# Reading a Helical Interface: A Minibinder for a PadR-like Transcriptional Regulator

The target is a PadR-like family transcriptional regulator from Methanobrevibacter; the sequence shown may be one domain of it.

Target sequence: MDINESLKNEYSKFFRENKVLQHSVNGFSRFLILWTIKHNGKIHGYAIMKEIDEFFGILIDDGSLNKISPSKIYPILNKMEETGLITSNSEIQDNKELKFYEITDKGNFLLEYIRENYLKIKNTSKGSLFFEEFLD

Starting binder, the first template: NDDDDDEDDDEIRRRIRRLMREMIEEASGEEAEELAIVLELLQDLFPDNLEFLYFVLRMLYAGMRASNR

Structure prediction before any mutation:
Amino acid sequence: MDINESLKNEYSKFFRENKVLQHSVNGFSRFLILWTIKHNGKIHGYAIMKEIDEFFGILIDDGSLNKISPSKIYPILNKMEETGLITSNSEIQDNKELKFYEITDKGNFLLEYIRENYLKIKNTSKGSLFFEEFLD
Amino acid sequence: NDDDDDEDDDEIRRRIRRLMREMIEEASGEEAEELAIVLELLQDLFPDNLEFLYFVLRMLYAGMRASNR
């Protein structure tokens, strides 16, 4: 194992064990789940899990994060529905009842409000410089 | 010198309440009404992650103040 690979292993272990970073990923994942539902329009829970795992693919592959599990995502989806951010509906496909999730007007309003706030920060002189240099 | 988890939770809840009060006072009219809705939704979205809720609220407040410059 070369030195670069050993350093990568140390960084992924630190990330996995750091509570502040894990809490931040946990919180961000809720926005990501809501956005995923909006972006796809109508989507079932298994597909949401696949989208989340794909987004974090590099971090999952290097051991920094675990794949999202049904025991984690379904309580999140239930809470989002209870608070009115998403709805669920059942449809018959191939004689099977399938449950799908869709974003509500409240859920969309929340995402757009946060997006508009992000744009205000990005458009400051410091924000624009940072994003141009760091994020492209 | 580590404090009880309950005491740390009480402190962050106080900071969140204070921050939300300041955000509402800074806003006016329709902006304040929209903000109040968003603040309630965010509290419901992060019921067990108060550290992340506080971070999100601080970023929202920074964005509000950037608009007022």
């Amino acid at each position: 194992m070369d030195i670069n690979e050993s350093l990568k292993n140390e960084y992924s272990k630190f990330f996995r064990e750091n509570k502040v970073l894990q809490h931040s990923v946990n919180g961000f994942s809720r926005f990501l789940i809501l956005w995923t539902i909006k972006h796809n329009g109508k989507i079932h829970g298994y597909a949401i899990m696949k989208e989340i795992d794909e987004f974090f693919g590099i971090l999952i592959d290097d051991g920094s994060l675990n794949k999202i599990s049904p025991s984690k995502i379904y309580p999140i989806l239930n809470k989002m529905e209870e608070t009115g951010l998403i709805t669920s509906n059942s449809e018959i496909q191939d004689n099977k009842e399938l449950k799908f999730y869709e974003i509500t007007d409240k859920g969309n309003f929340l995402l757009e409000y946060i997006r508009e706030n992000y744009l205000k920060i990005k458009n400051t002189s410091k924000g624009s410089l940072f994003f141009e240099e760091f994020l492209d | 010198n580590d404090d009880d988890d309950d005491e740390d939770d009480d402190e962050i809840r106080r900071r969140i309440r204070r921050l939300m009060r300041e955000m509402i006072e800074e806003a006016s009219g329709e902006e304040a009404e929209e903000l109040a809705i968003v603040l309630e939704l965010l509290q419901d979205l992060f019921p067990d992650n108060l550290e992340f809720l506080y971070f999100v609220l601080r970023m929202l407040y920074a964005g509000m103040r950037a608009s007022n410059r």

Every structure and every outcome here is computed, not measured: each effect rests on the score a structure prediction model gives the interface.

## Helix 2 and the far end of helix 3

Step 1 makes two mutations in the binder, L35→I on helix 2 and A66→K near the end of helix 3. The double mutant scores below the template, which stays in place. In the template, L35 only grazes the target's Y113, and A66 lightly touches K120 and T124. The model cannot place the mutant with confidence, so no new contacts can be read. One possible reason is charge: K66 would bring a second positive group close to the target's K120. The two mutations were made together, so the share of each is unknown.

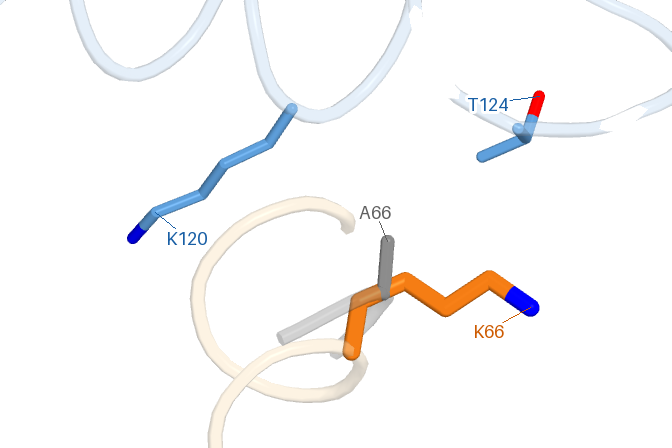
Binder mutation A66→K near target residues K120 and T124, with the old side chain in gray, the new one in orange and the target's residues in blue. In every panel, a dashed line is a polar contact in that particular model; the text goes by what most predictions agree on, which may be fewer bonds.

## The end of helix 2 and the loop after it

Step 2 changes two residues near the end of helix 2, D44→H and F46→H. Predicted affinity falls, and the template is kept. D44 sits against the target's T83, while F46 is in contact with G27, R30 and F31. The mutant has no reliable predicted placement. Histidine is smaller and more polar than phenylalanine, so H46 probably makes a poorer partner for F31, though D44→H may contribute too.

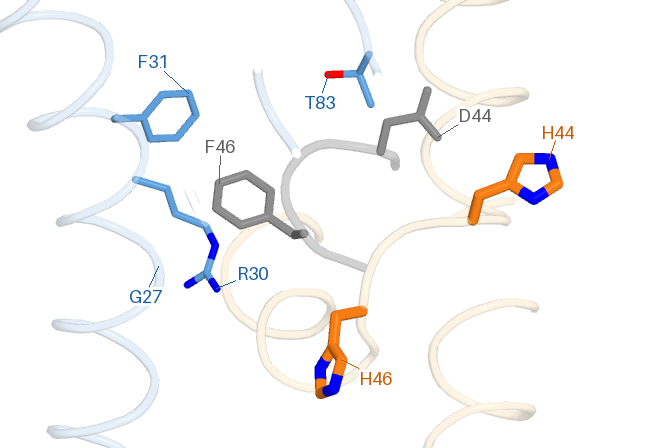
Binder mutations F46→H and D44→H, laid onto the template's pose, near target residues G27, R30, F31 and T83.

Step 3 combines V38→F, in the middle of helix 2, with N49→S, in the loop that follows it. The pair scores below the template and is not carried forward. V38 packs against F109 and Y113 of the target; N49 hydrogen-bonds to the backbone of H23 and to N26. The new contacts are uncertain because the predicted pose is. Both mutations alter size, and that may be the trouble: phenylalanine is much bulkier than valine, and serine is shorter than asparagine.

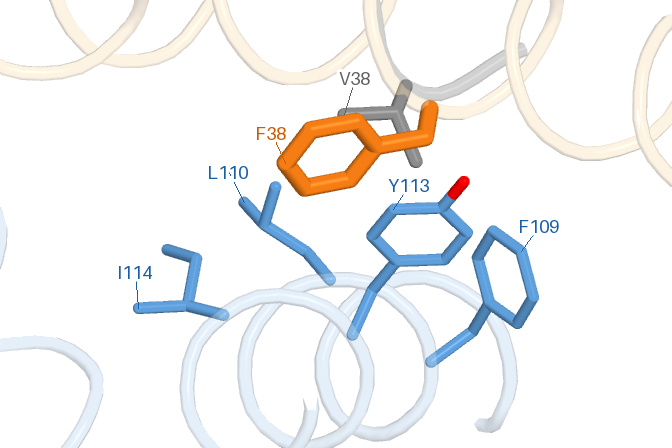
Binder mutation V38→F near target residues F109, L110, Y113 and I114.

Step 4 pairs L41→I on helix 2 with E51→R at the start of helix 3. This time the score rises above the template, and the double mutant becomes the new template. L41 packs on the target's L85 and L110; I41 keeps both contacts and adds K106. E51 has only a faint contact with H23, and R51 has no steady one. Elsewhere, N49 loses its hydrogen bond to N26, and L60 no longer packs on I114. Isoleucine is as greasy as leucine, which probably explains why the contacts with L85 and L110 survive. With contacts both gained and lost, though, the interface does not fully account for the gain, nor does it show which mutation matters more.

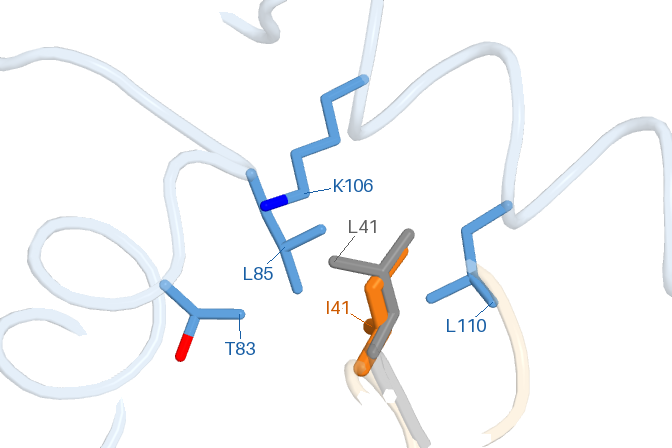
Binder mutation L41→I near target residues T83, L85, K106 and L110.

## The aromatic residues and their neighbors

Step 5 makes four mutations: E34→V and F46→Y on helix 2, F52→Y and G63→S on helix 3. Predicted affinity falls far, and the template stands. E34 packs on the target's F109. F46 touches G27, R30 and F31, and F52 lies against S24, G27, F28 and F31, while G63 has only light contact with N117, K120 and I121. No dependable pose emerges for the mutant. Tyrosine differs from phenylalanine by one hydroxyl group, and adding that polar group at two greasy contacts may be costly, but four simultaneous changes leave the cause open.

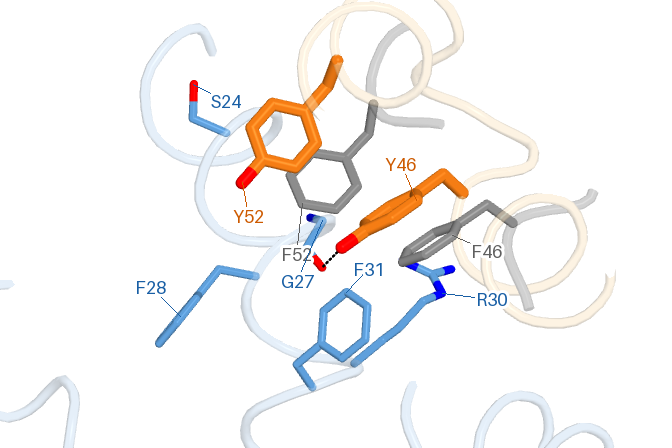
Binder mutations F52→Y and F46→Y near target residues S24, G27, F28, R30 and F31.

Step 6 tests L45→K on helix 2 together with M64→E on helix 3. The result scores far below the template, which is retained. L45 packs on the target's R30, M80 and L85; M64 makes only slight contact with N117. The model offers no trustworthy arrangement for the mutant. Lysine at position 45 would put a positive charge beside R30, a likely source of repulsion, although M64→E cannot be cleared.

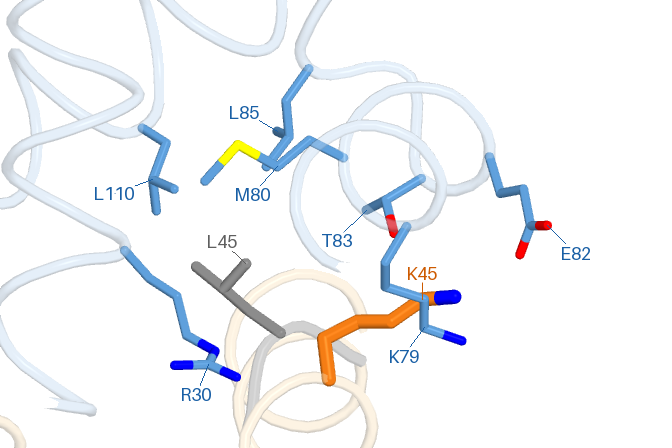
Binder mutation L45→K, laid onto the template's pose, near target residues including R30, M80, L85 and L110.

Step 7 returns to two positions with E34→I and F52→Y. Again the predicted affinity drops by a large margin, and the template does not change. E34 still packs on F109 in the template, and F52 on S24, G27, F28 and F31; in the mutant, neither set of contacts can be confirmed. F46 and G63 are untouched here, so the large loss does not need them. The added hydroxyl of Y52 may again be unwelcome among greasy neighbors, but E34 also changed in both steps, and the two effects remain tangled.

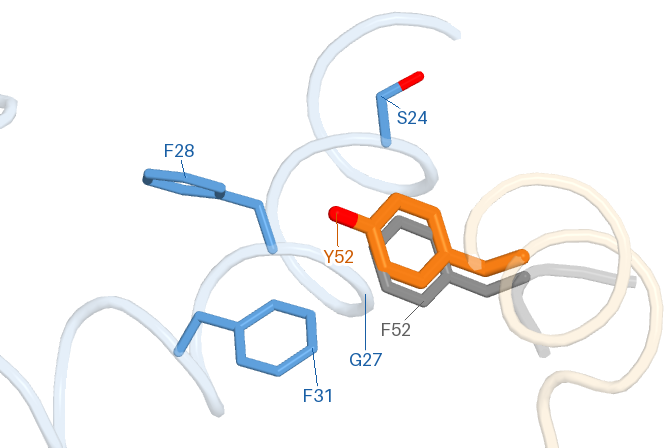
Binder mutation F52→Y near target residues S24, G27, F28 and F31.

Step 8 puts smaller or more polar residues on helix 3, with F52→A and L60→N. The double mutant scores far below the template and is dropped. F52 has the contacts just described, while L60 packs on Y113 and N117 and its backbone hydrogen-bonds to N117. The mutant's pose is too uncertain to read. Alanine has no aromatic ring with which to cover F28 and F31, so a loss of greasy contact is a reasonable inference, with L60→N perhaps adding to it.

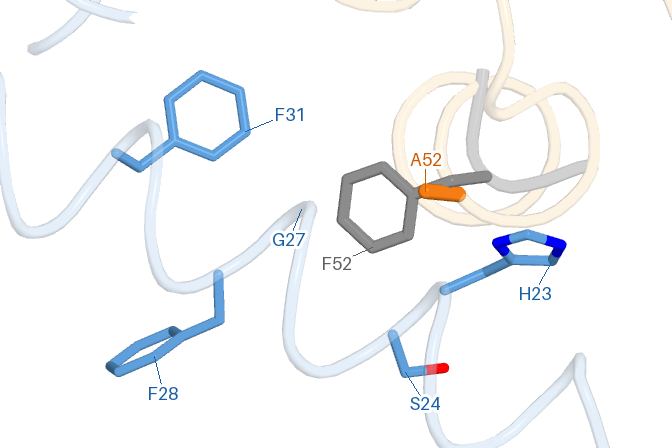
Binder mutation F52→A near target residues H23, S24, G27, F28 and F31.

Step 9 introduces F46→G at the end of helix 2 and G63→P on helix 3. Predicted affinity falls far below that of the template, which remains. F46 packs on the target's G27, R30 and F31, and glycine has no side chain to replace it. G63 barely contacts the target, but proline inside a helix tends to disrupt it. Either change could plausibly leave the model without a confident pose, and this step does not separate them.

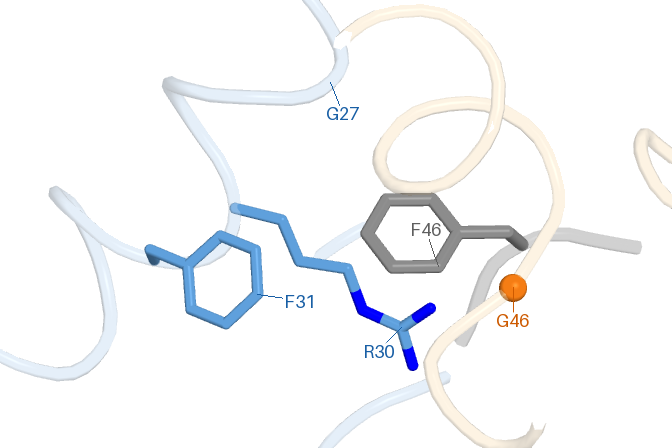
Binder mutation F46→G near target residues G27, R30 and F31.

## E34 and the middle of helix 3

Step 10 changes neighbors on helix 2, E34→L and L35→K. The score lands far below the template's, so neither mutation is kept. E34 packs on F109, and L35 has marginal contact with Y113. A greasy leucine facing F109 might look like an easy gain, yet the predicted pose is lost. The contacts do not explain this. The loss of E34's negative charge is one possible factor, and L35→K is another.

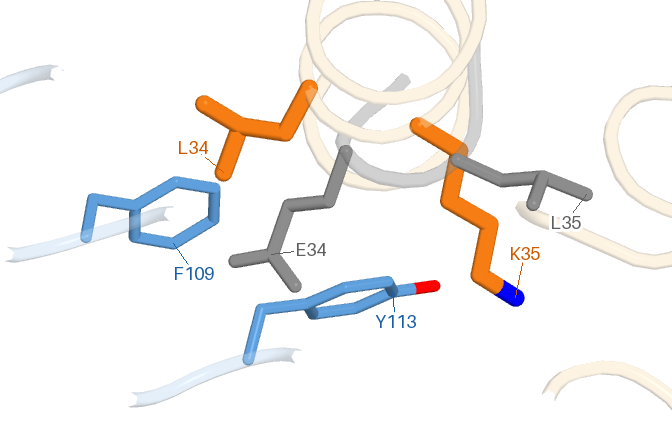
Binder mutations E34→L and L35→K near target residues F109 and Y113.

Step 11 combines D5→E on helix 1 with M59→F on helix 3. The pair scores above the template and replaces it. Residue 5 has no steady contact with the target before or after. M59 only lightly touches N117 and I121, whereas F59 packs firmly on both and on Y118. The larger aromatic side chain probably covers more of the target here, which makes M59→F the likelier contributor, though the two were not tested apart.

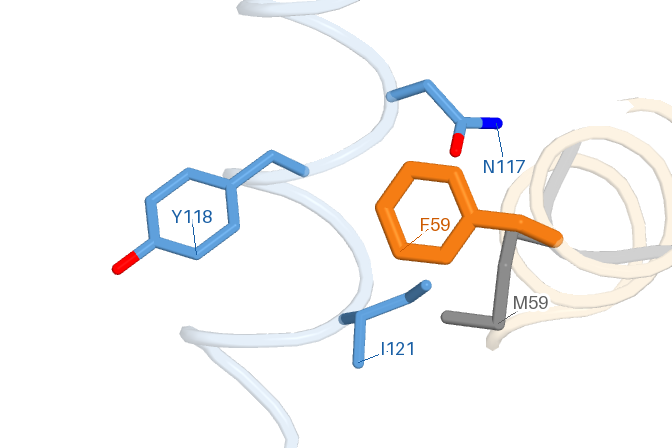
Binder mutation M59→F near target residues N117, Y118 and I121.

Step 12 makes E34→Y on helix 2 and reverses the previous change on helix 3, F59→M. Predicted affinity falls by a wide margin, and the template keeps F59. E34 packs on F109 and F59 on N117, Y118 and I121; the mutant's own contacts cannot be trusted. Since M59 was present in earlier templates that had confident poses, its return alone seems unlikely to cause so large a loss. Suspicion therefore falls on E34→Y, which again removes the negative charge.

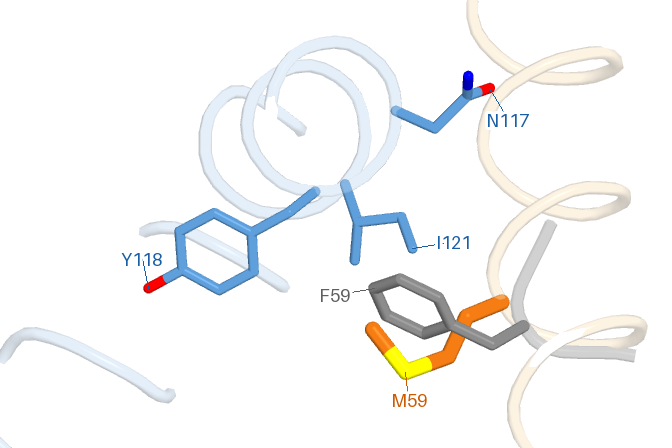
Binder mutation F59→M near target residues N117, Y118 and I121.

## Charges around the helix 2 to helix 3 turn

Step 13 pairs D44→R on helix 2 with N68→Q near the end of helix 3. The score is about level with the template's, and the template is not replaced. D44 has slight contact with K79 and T83. R44 packs on T83 and its side chain hydrogen-bonds to the backbone of E82, but it also sits close to K106, another positive residue. The new hydrogen bond and the nearby like charge may roughly cancel. Residue 68 has no steady contact in either form.

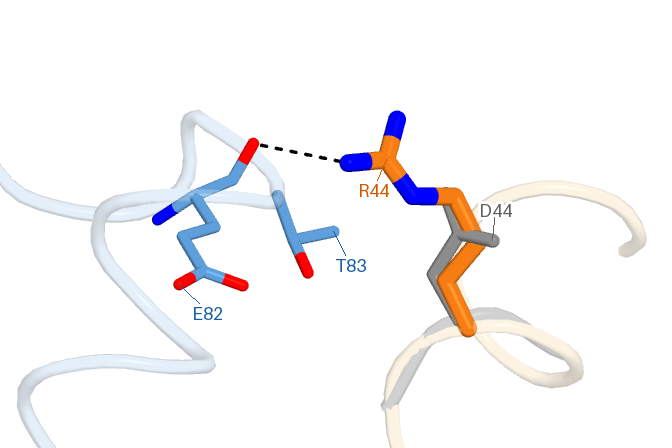
Binder mutation D44→R near target residues E82 and T83.

Step 14 alters two leucines on helix 2, L42→N and L45→K. The mutant scores far below the template and goes no further. L42 packs on the target's F31, and L45 on R30 and L85. Both replacements are polar, which poorly suits contacts with F31 and L85, and K45 again brings positive charge toward R30. That is the likely reason no confident pose is found, although the two changes are not separated.

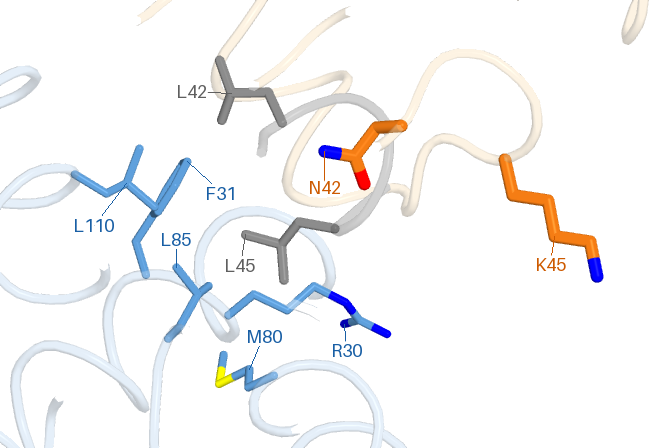
Binder mutations L45→K and L42→N, laid onto the template's pose, near target residues including R30, F31, L85 and L110.

Step 15 brings four mutations: E34→L and L42→I on helix 2, N68→Q on helix 3, and R69→M at the chain's end. Predicted affinity falls far, leaving the template as it was. E34 packs on F109 and L42 on F31, while N68 and R69 have no steady contact with the target. The mutant's pose is unreliable. N68→Q made little difference alongside D44→R, so it is an unlikely culprit; E34→L, which also featured in an earlier large loss, is a stronger suspect, but L42→I and R69→M remain possible.

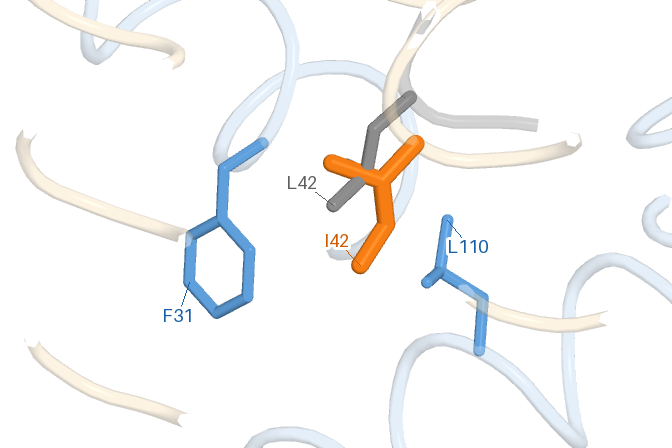
Binder mutation L42→I near target residues F31 and L110.

Step 16 joins D44→R with P47→D in the loop, F55→A on helix 3 and R69→Q at the chain's end. It scores far above the template and takes its place. R44 makes the same contacts as before, including the hydrogen bond to the backbone of E82. P47 barely touches K79, whereas D47 forms a salt bridge with it. Nearby, D48 gains salt bridges with R30 and K79, and the backbone of L45 hydrogen-bonds to R30. Residues 55 and 69 make no steady contact in either form. Opposite charges meeting at K79 and R30 are the most visible likely reason for the gain. D44→R brought no clear change when paired with N68→Q, but the other three mutations were not isolated.

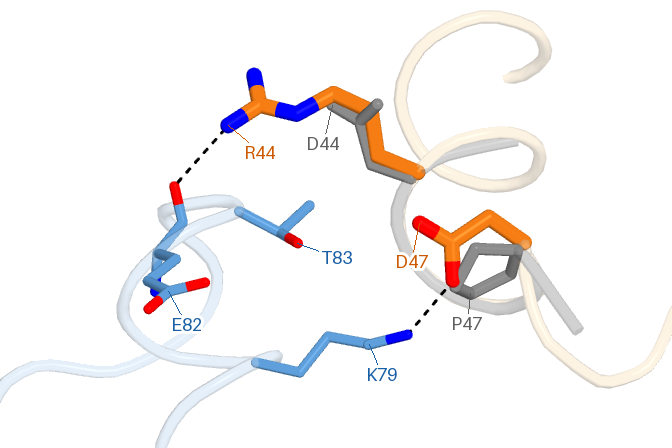
Binder mutations D44→R and P47→D near target residues K79, E82 and T83.

## The complete interface

The design from step 16 is the best overall, with a predicted affinity far above that of the starting binder.

Final binder: NDDDEDEDDDEIRRRIRRLMREMIEEASGEEAEELAIVLEILQRLFDDNLRFLYAVLRFLYAGMRASNQ

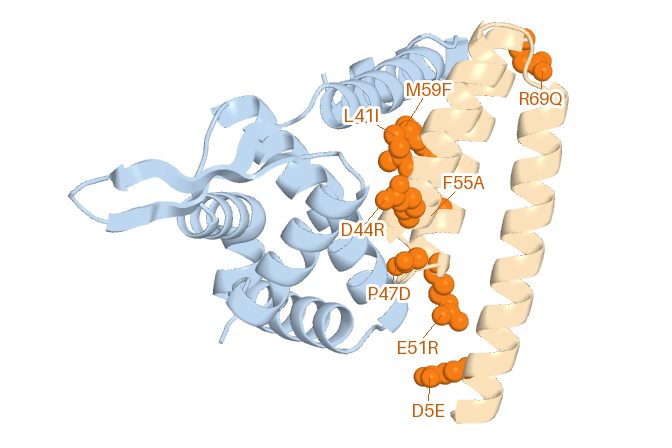
The whole final complex, with the target in pale blue, the binder in pale orange and the side chains that differ from the start as orange spheres.

## What this target wants from a binder

The predictions favor a greasy core with charge at its edge. At binder positions 46 and 52, phenylalanine meets the target's G27 and F31, with R30 or S24 and F28 alongside. Every replacement tried there, whether tyrosine, alanine, glycine or histidine, came with a loss, though always beside other mutations. Leucines 42 and 45 and isoleucine 41 continue this surface toward F31, L85 and L110. Lysine at 45 is best avoided near R30, and polar residues look unsuited to 42. Valine at 38 is the safer choice facing F109 and Y113.

On helix 3, L60 is worth keeping against Y113 and N117, and a large aromatic at 59 appears to suit N117, Y118 and I121.

At the turn, acids at 47 and 48 can pair with K79 and R30, while N49 is worth keeping for its hydrogen bond to the backbone of H23. Arginine at 44 is tolerated, not clearly helpful.

E34 holds the subtlest lesson. It faces F109, yet valine, isoleucine, leucine and tyrosine all appeared in designs with large predicted losses. Other mutations were present each time and the contacts do not explain the pattern, but the predictions favor leaving this glutamate alone.